A nanobody against bacterial chorismate mutase

The surface this nanobody covers is made of two helical stretches of bacterial chorismate mutase and the loop that ends its chain. It mixes hydrophobic side chains with charged ones. All structures and binding effects here are predicted by computation, and none is measured.

The target sequence is: MAAKKNDKDQHVRELEALRRRIDDLDARLLRLLNERARYSAAIGTLKTEKKLPIYDPDREETIFKRLVELNTGPLSGKAVIRLFERIIDESRLLQKHISLGLEEEVGRL

The starting nanobody is: EVQLVESGGGLVQAGGSLRLSCAASGRTDRILLIGWFRQAPGKERTFVARILLILGSTYYADSVKGRFTISRDNAKNTVYLQMNSLKPEDTAIYYCAALVFSTEKYFTRYWGQGTQVTVSS

Backbone model:
């Protein structure tokens, strides 16, 4: 009875400890994603000024190839690609908003 | 939540120089770029120059290339527009603007109050 309760309490503490570690990792990931987004916004400004397209499939393929090569798991290569597809989608959306905002201001940058 | 204050405008003869300042305060850590725009009487506001703060790179309208220089203070949130070889057609109200990241709308643009530059012949 007492030993069974102690095991359950230990499992609860262990679970909580692992969740706190994930919470810390999630905060670090968010900071890195926002840092990446700042550089993406700067790139969007340059693309707008040079009249370059936002969508760059050769660059995207280069990113995926590099990340799959760097990957050590436990995420699969396919999982890495799926995650970065979402990140790149958001980067393109951010760049589109930068482009529209710069054009709106004076009609033309 | 970003405030911009311009200074340095005035009256100058053609061929002269002026230096405009734009002091930024508030959440300046979220600024992507600061730029200068100008509006002549009866005309639309037009782009003059901008500086990307993360890279320090500059970009100029063709009409001011070689005459105007945008720069920033390393330690301060202040951006400058050095205007040389001024012409009567440079006469305008000059506005400083910042493009600032926002979680609600991707970015928000903030404007200064403007400073008058008058170039006499």
């Amino acid at each position: 009875m007492a030993a069974k309760k102690n095991d359950k309490d230990q499992h609860v503490r262990e679970l909580e400890a692992l969740r706190r570690r994930i919470d810390d990792l999630d905060a670090r990931l968010l900071r890195l994603l926002n840092e990446r987004a700042r550089y993406s916004a700067a790139i969007g400004t340059l693309k707008t000024e040079k009249k370059l397209p936002i969508y760059d499939p050769d660059r995207e393929e280069t990113i995926f190839k590099r990340l799959v090569e760097l990957n050590t798991g436990p995420l699969s290569g396919k999982a890495v690609i799926r995650l970065f597809e979402r990140i790149i989608d958001e980067s393109r959306l951010l760049q589109k908003h930068i482009s529209l905002g710069l054009e709106e201001e004076v009609g033309r940058l | 939540e970003v405030q911009l204050v311009e200074s340095g405008g005035g009256l100058v003869q053609a061929g002269g120089s002026l230096r405009l300042s734009c002091a930024a305060s508030g959440r300046t850590d979220r600024i992507l770029l600061i730029g200068w725009f100008r509006q002549a009487p009866g005309k639309e506001r037009t782009f003059v120059a901008r500086i990307l703060l993360i890279l320090g790179s500059t970009y100029y309208a063709d009409s001011v290339k070689g005459r105007f220089t945008i720069s920033r203070d390393n330690a301060k949130n202040t951006v400058y527009l050095q205007m040389n070889s001024l012409k009567p057609e440079d006469t305008a109200i000059y506005y400083c603007a910042a493009l600032v990241f926002s979680t609600e709308k991707y970015f928000t643009r903030y404007w200064g109050q403007g400073t008058q530059v008058t170039v006499s012949s």

Numbering runs sequentially along each chain and follows no antibody scheme. Each mutant is compared with the parent, the best design so far.

We begin with F101I and Y106N, and predicted binding is greatly reduced. In the parent, CDR3 rests Phe101 against the target's Arg38 and Ala41, and Tyr106 against its Leu93, Leu94 and His97. The mutant loses both rings and cannot be placed reliably. Either replacement could be responsible.

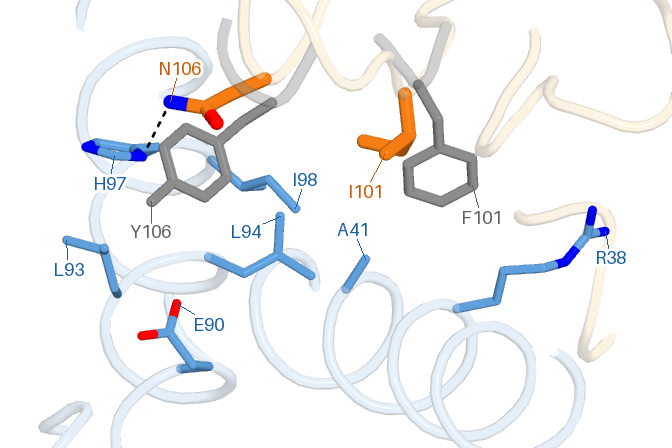
Y106N and F101I near the target's Arg38, Ala41, Leu93, Leu94 and His97, with old side chains gray, new ones orange and target residues blue. Dashes in these pictures mark polar contacts in a single prediction; the text goes by what most predictions agree on, which may be fewer bonds.

Y106L alone is predicted to be strongly deleterious, again without a trustworthy pose. Leucine is hydrophobic, so the target's Leu93, Leu94 and His97 seem to need more than that, perhaps tyrosine's reach and flat ring.

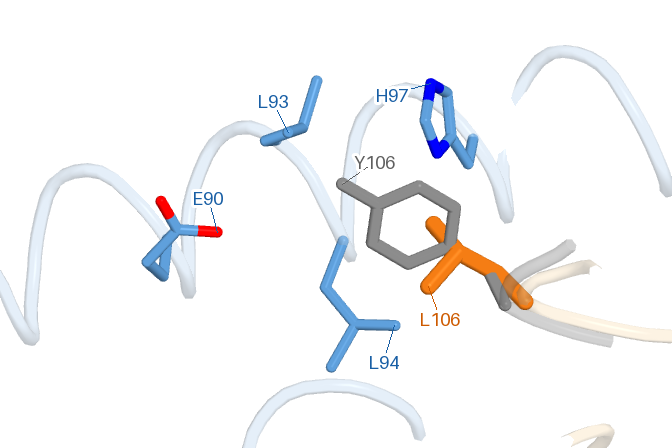
Y106L beside the target's Leu93, Leu94 and His97.

With R30D, L33T, Y59H and Y106T together, predicted binding falls sharply. In the parent, Arg30 has no stable contact, Leu33 grazes the target's Thr45, and Tyr59 lies against its Glu49. The mutant's pose is uncertain. Losing the binder's Tyr106 may be enough to explain the result, although it is not isolated here.

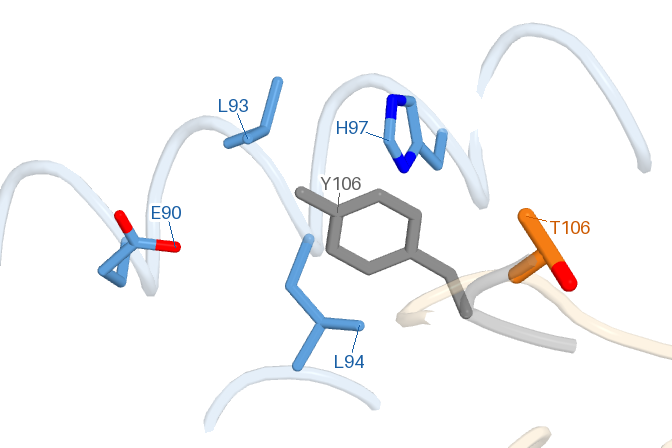
Y106T with the target's Leu93, Leu94 and His97.

Next come L99M and R109K in CDR3, and predicted binding is improved. Where leucine only brushed the target's Ile98 and Leu102, the longer methionine packs against them. Lysine keeps arginine's hydrogen bond to the target's Gly101 backbone and its salt bridge to Glu105, and also pairs with Glu104. Either could help, and both go forward in the new parent.

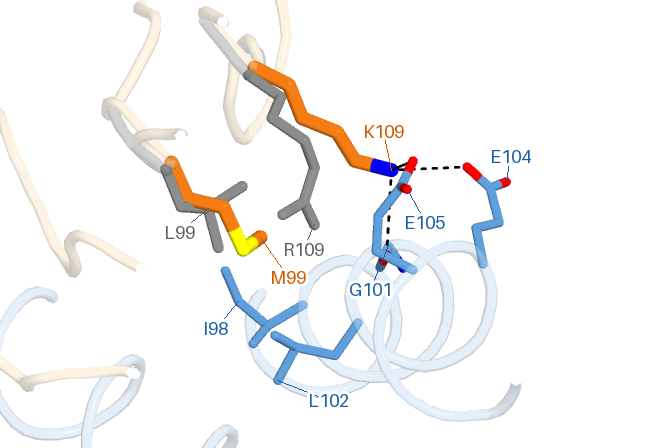
R109K and L99M among the target's Ile98, Gly101, Leu102, Glu104 and Glu105.

Combining L33P, R50K, S57D and Y106R is predicted to be highly deleterious. The parent's Leu33 and Ser57 touch the target only lightly, but its Arg50 forms a salt bridge with the target's Glu49, and its Tyr106 covers the leucine patch. With no dependable pose, we cannot separate the effects.

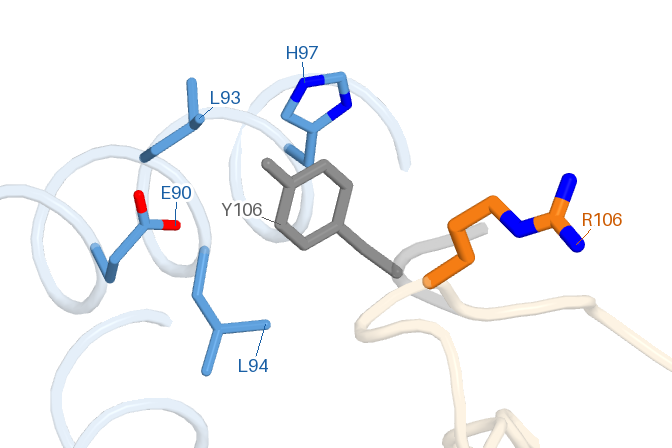
Y106R, laid onto the parent's pose, near the target's Leu93, Leu94 and His97.

R50Q, in CDR2, reduces predicted binding. Glutamine hydrogen-bonds to the target's Glu49 and Arg108, while the binder's Phe47 trades the target's Val106 and Leu109 for Arg108. Neutral hydrogen bonds apparently do not make up for the lost salt bridge to Glu49.

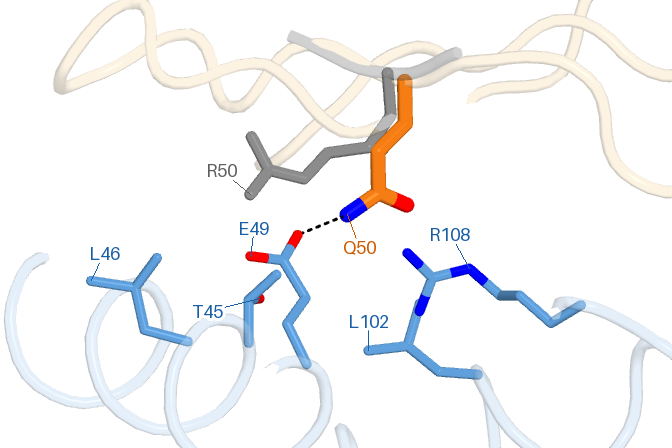
R50Q with the target's Glu49 and Arg108.

F107V, in CDR3, is predicted to be beneficial. Valine keeps phenylalanine's packing on the target's His97 and Ile98 but gives up Gly101. The binder's Met99 now reaches that glycine, and its Tyr106 gains a hydrogen bond to the target's Glu90. The smaller side chain probably lets its neighbours settle against the helix. This mutant becomes the parent.

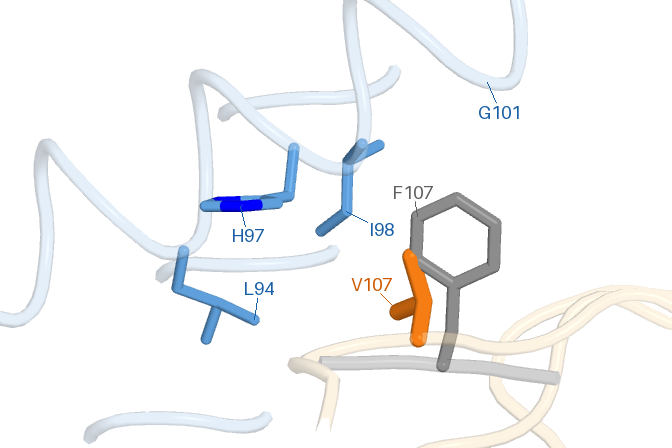
F107V against the target's His97, Ile98 and Gly101.

For L33P, I54V, Y59W and F101Y, predicted binding is greatly reduced. The parent's Ile54 and Phe101 both pack on the target's Arg38, and its Tyr59 on Glu49. Proline might also distort CDR1, but the mutant has no reliable placement, so the cause stays open.

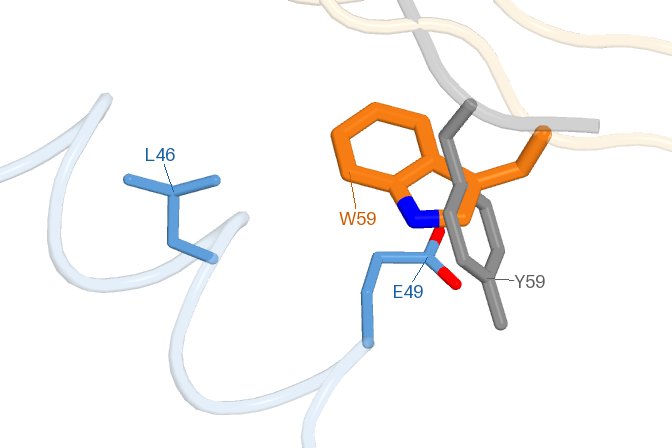
Y59W near the target's Leu46 and Glu49.

The set L33I, R50L, L52I and Y106V also brings a large reduction in predicted binding. The binder's Ile33 packs more fully on the target's Thr45 and Leu102. However, its Leu50 abandons the target's Glu49, its Ile52 misses Leu46, and its Val106 loses Glu90 and Leu93. The losses at binder positions 50 and 106 echo earlier mutants.

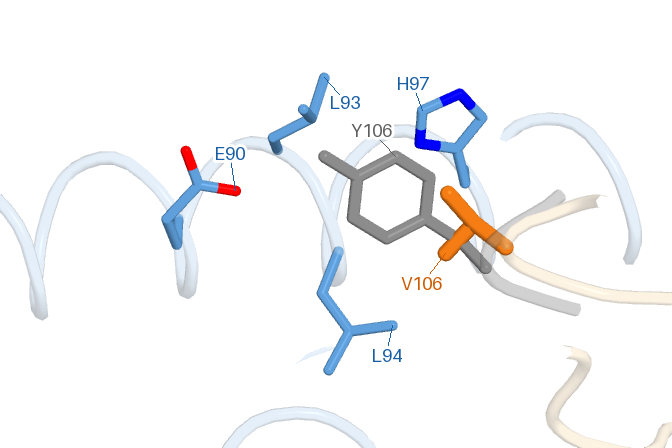
Y106V beside the target's Glu90, Leu93, Leu94 and His97.

R30F, L32Q, Y59W and V107S are predicted to be strongly deleterious together. The binder's Leu32 had packed on the target's Ala41 and Ile98, and its Val107 on His97 and Ile98. Glutamine instead hydrogen-bonds to the Ala41 backbone and Thr45, and serine to His97. The binder's Trp59 gains packing, but its Met99 slips off the target's Ile98 and Leu102. A plausible reading is that hydrogen bonds substitute poorly for hydrophobic cover here.

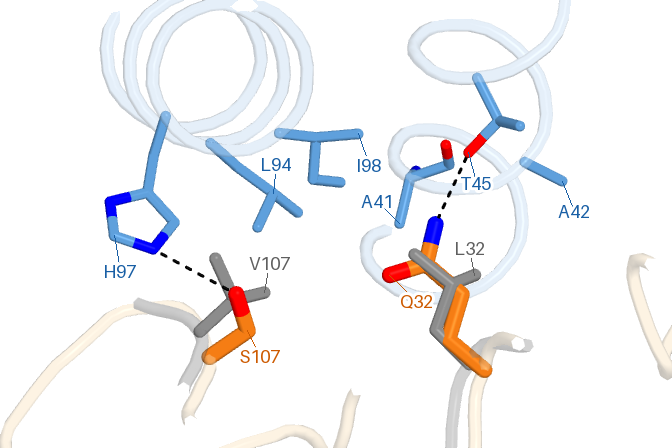
L32Q and V107S with the target's Ala41, Thr45, His97 and Ile98.

Y59R, in CDR2, leaves predicted binding essentially unchanged. Like tyrosine, arginine packs on the target's Glu49, and it adds packing and a backbone hydrogen bond at the target's Leu109. Meanwhile the binder's Phe37 loses the target's Glu105, perhaps offsetting the gain. We keep the parent.

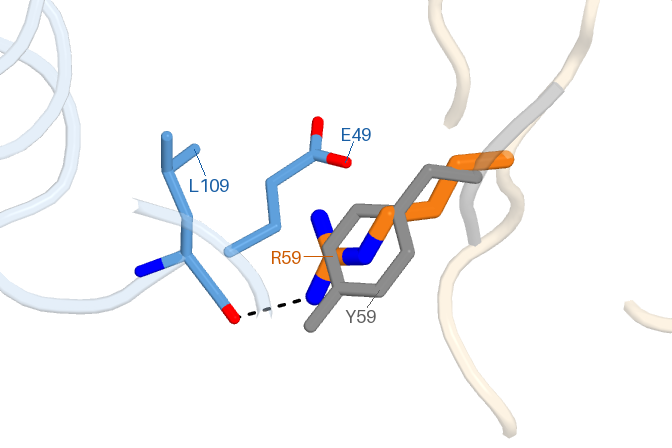
Y59R with the target's Glu49 and Leu109.

With L33D, in CDR1, predicted binding drops steeply. Leucine lightly touched the target's Thr45 and Leu102, whereas aspartate sits close to its Glu105, where the like charges probably repel. The binder's Lys109 also loses its salt bridge to the target's Glu104, and its Leu52 leaves Leu46.

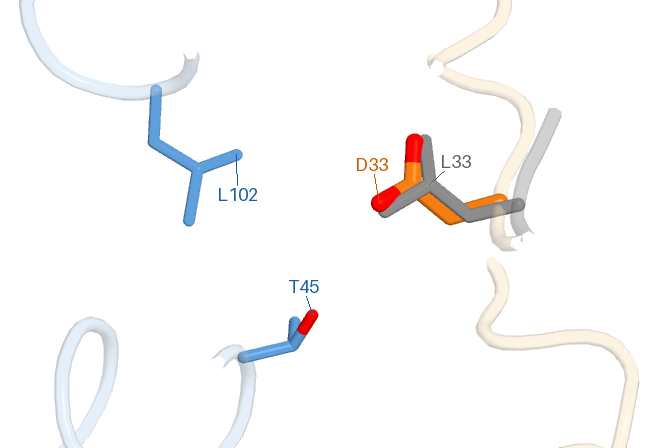
L33D near the target's Thr45 and Leu102.

Pairing L33Q with I54W is predicted to be deleterious. Glutamine remains a marginal contact, and tryptophan covers the target's Arg38 and Tyr39 just as isoleucine did. The binder's Leu52 loses the target's Leu46, possibly displaced by the added bulk, though neither replacement is tested alone.

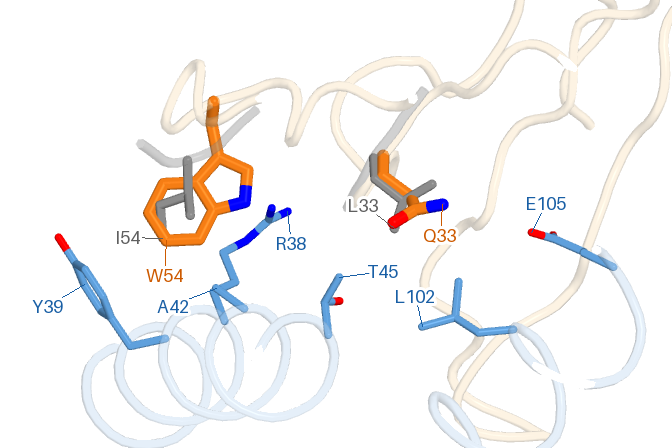
I54W and L33Q with the target's Arg38, Tyr39, Thr45 and Leu102.

Y59F with M99Y greatly reduces predicted binding. Phenylalanine preserves the packing on the target's Glu49. Tyrosine keeps methionine's contacts with the target's Gly101 and Leu102 but loses Ile98, and the binder's Leu52 again leaves Leu46. A rigid ring may fit worse than flexible methionine, but these changes hardly explain so large a drop.

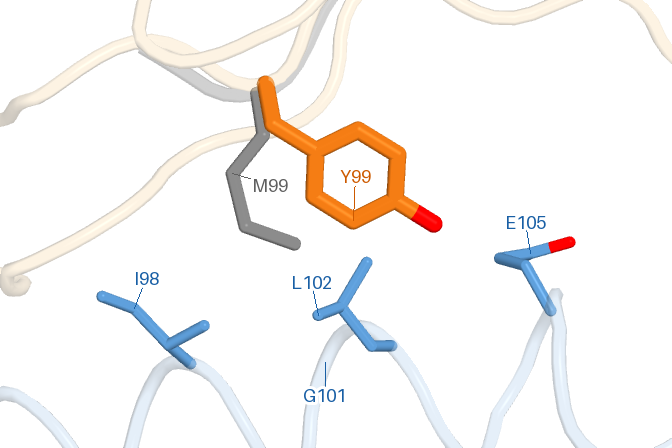
M99Y among the target's Ile98, Gly101 and Leu102.

When I54N is joined by the reversion K109R, predicted binding is reduced. Asparagine only skims the target's Arg38 and no longer packs on Tyr39. Arginine retains the hydrogen bond to the target's Gly101 but loses lysine's salt bridges to Glu104 and Glu105. Both losses could contribute.

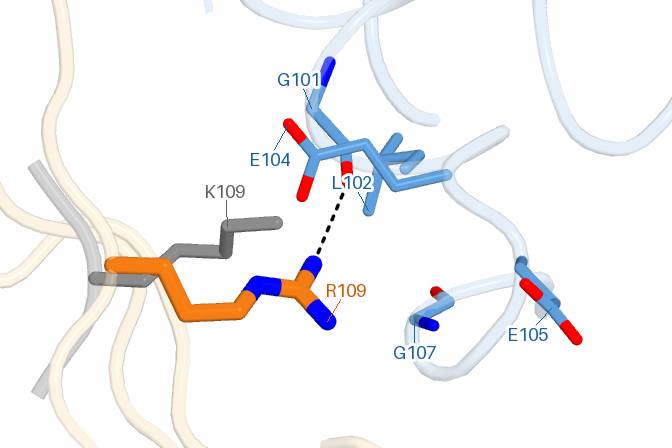
K109R near the target's Gly101, Glu104 and Glu105.

The combination L33D, L55G, Y59R and S102D is predicted to be beneficial, and it is adopted. The binder's Asp33 now forms a salt bridge with the target's Arg108. Its Arg59 stays on the target's Glu49 and hydrogen-bonds to the Arg108 backbone, despite their like charges. Its Gly55 gives up a faint contact with the target's Tyr39, and its Asp102, like serine, has no lasting partner. Framework residues Thr46 and Phe47 gain contacts with the target's Val106, though Tyr106 of the binder loses its hydrogen bond to the target's Glu90.

Alone, L33D is predicted to be strongly deleterious and Y59R neutral. The target's terminal loop seems to lie differently here, offering the aspartate a positive partner, but we cannot credit any single replacement.

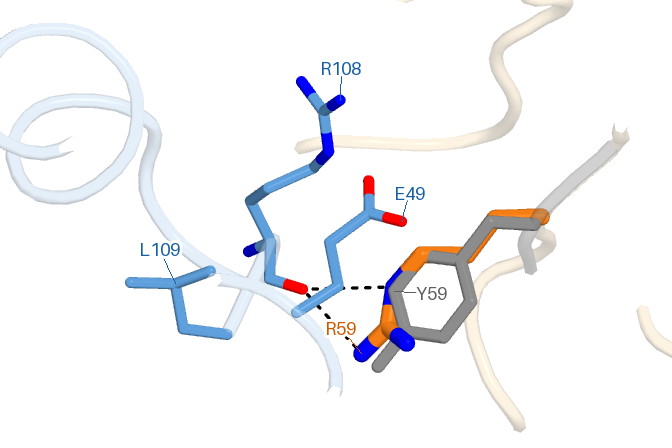
Y59R with the target's Glu49, Arg108 and Leu109.

That mutant is the best overall, with a confidently modelled interface and greatly improved predicted binding over the start. It carries L33D, L55G, Y59R, L99M, S102D, F107V and R109K.

Its sequence is: EVQLVESGGGLVQAGGSLRLSCAASGRTDRILDIGWFRQAPGKERTFVARILLIGGSTRYADSVKGRFTISRDNAKNTVYLQMNSLKPEDTAIYYCAAMVFDTEKYVTKYWGQGTQVTVSS

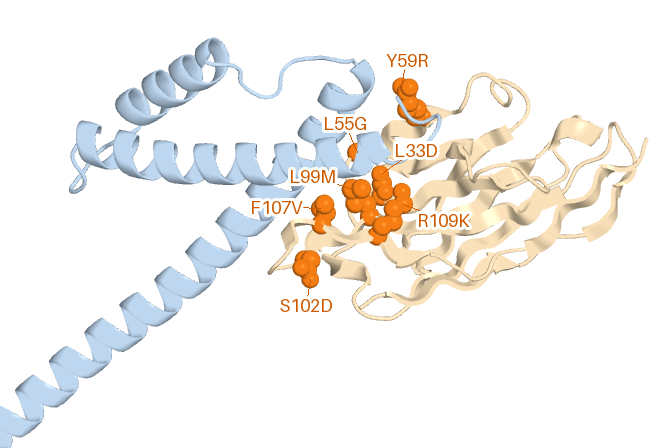
The whole final complex, with the target pale blue, the binder pale orange and side chains that differ from the start as orange spheres.

So what does this target want? The predictions favor hydrophobic cover on its helices: the binder's Tyr106 on the target's Leu93, Leu94 and His97, and a compact Val107 on His97 and Ile98. The binder's Leu32, Leu52, Ile54 and Phe101 cover the target's helix from Arg38 to Leu46, and a flexible Met99 meets its Gly101, though the evidence for these comes from combined replacements. Around that core, the predictions favor matched charges, with the binder's Arg50 facing the target's Glu49 and its Lys109 facing Glu105. Binder position 59 accepts tyrosine or arginine.

They disfavor replacing the binder's Tyr106, removing the charge of its Arg50 and, less certainly, exchanging its hydrophobic contacts for polar ones. Aspartate at binder position 33 is favored only in the setting where it pairs with the target's Arg108, and is best avoided where it faces Glu105.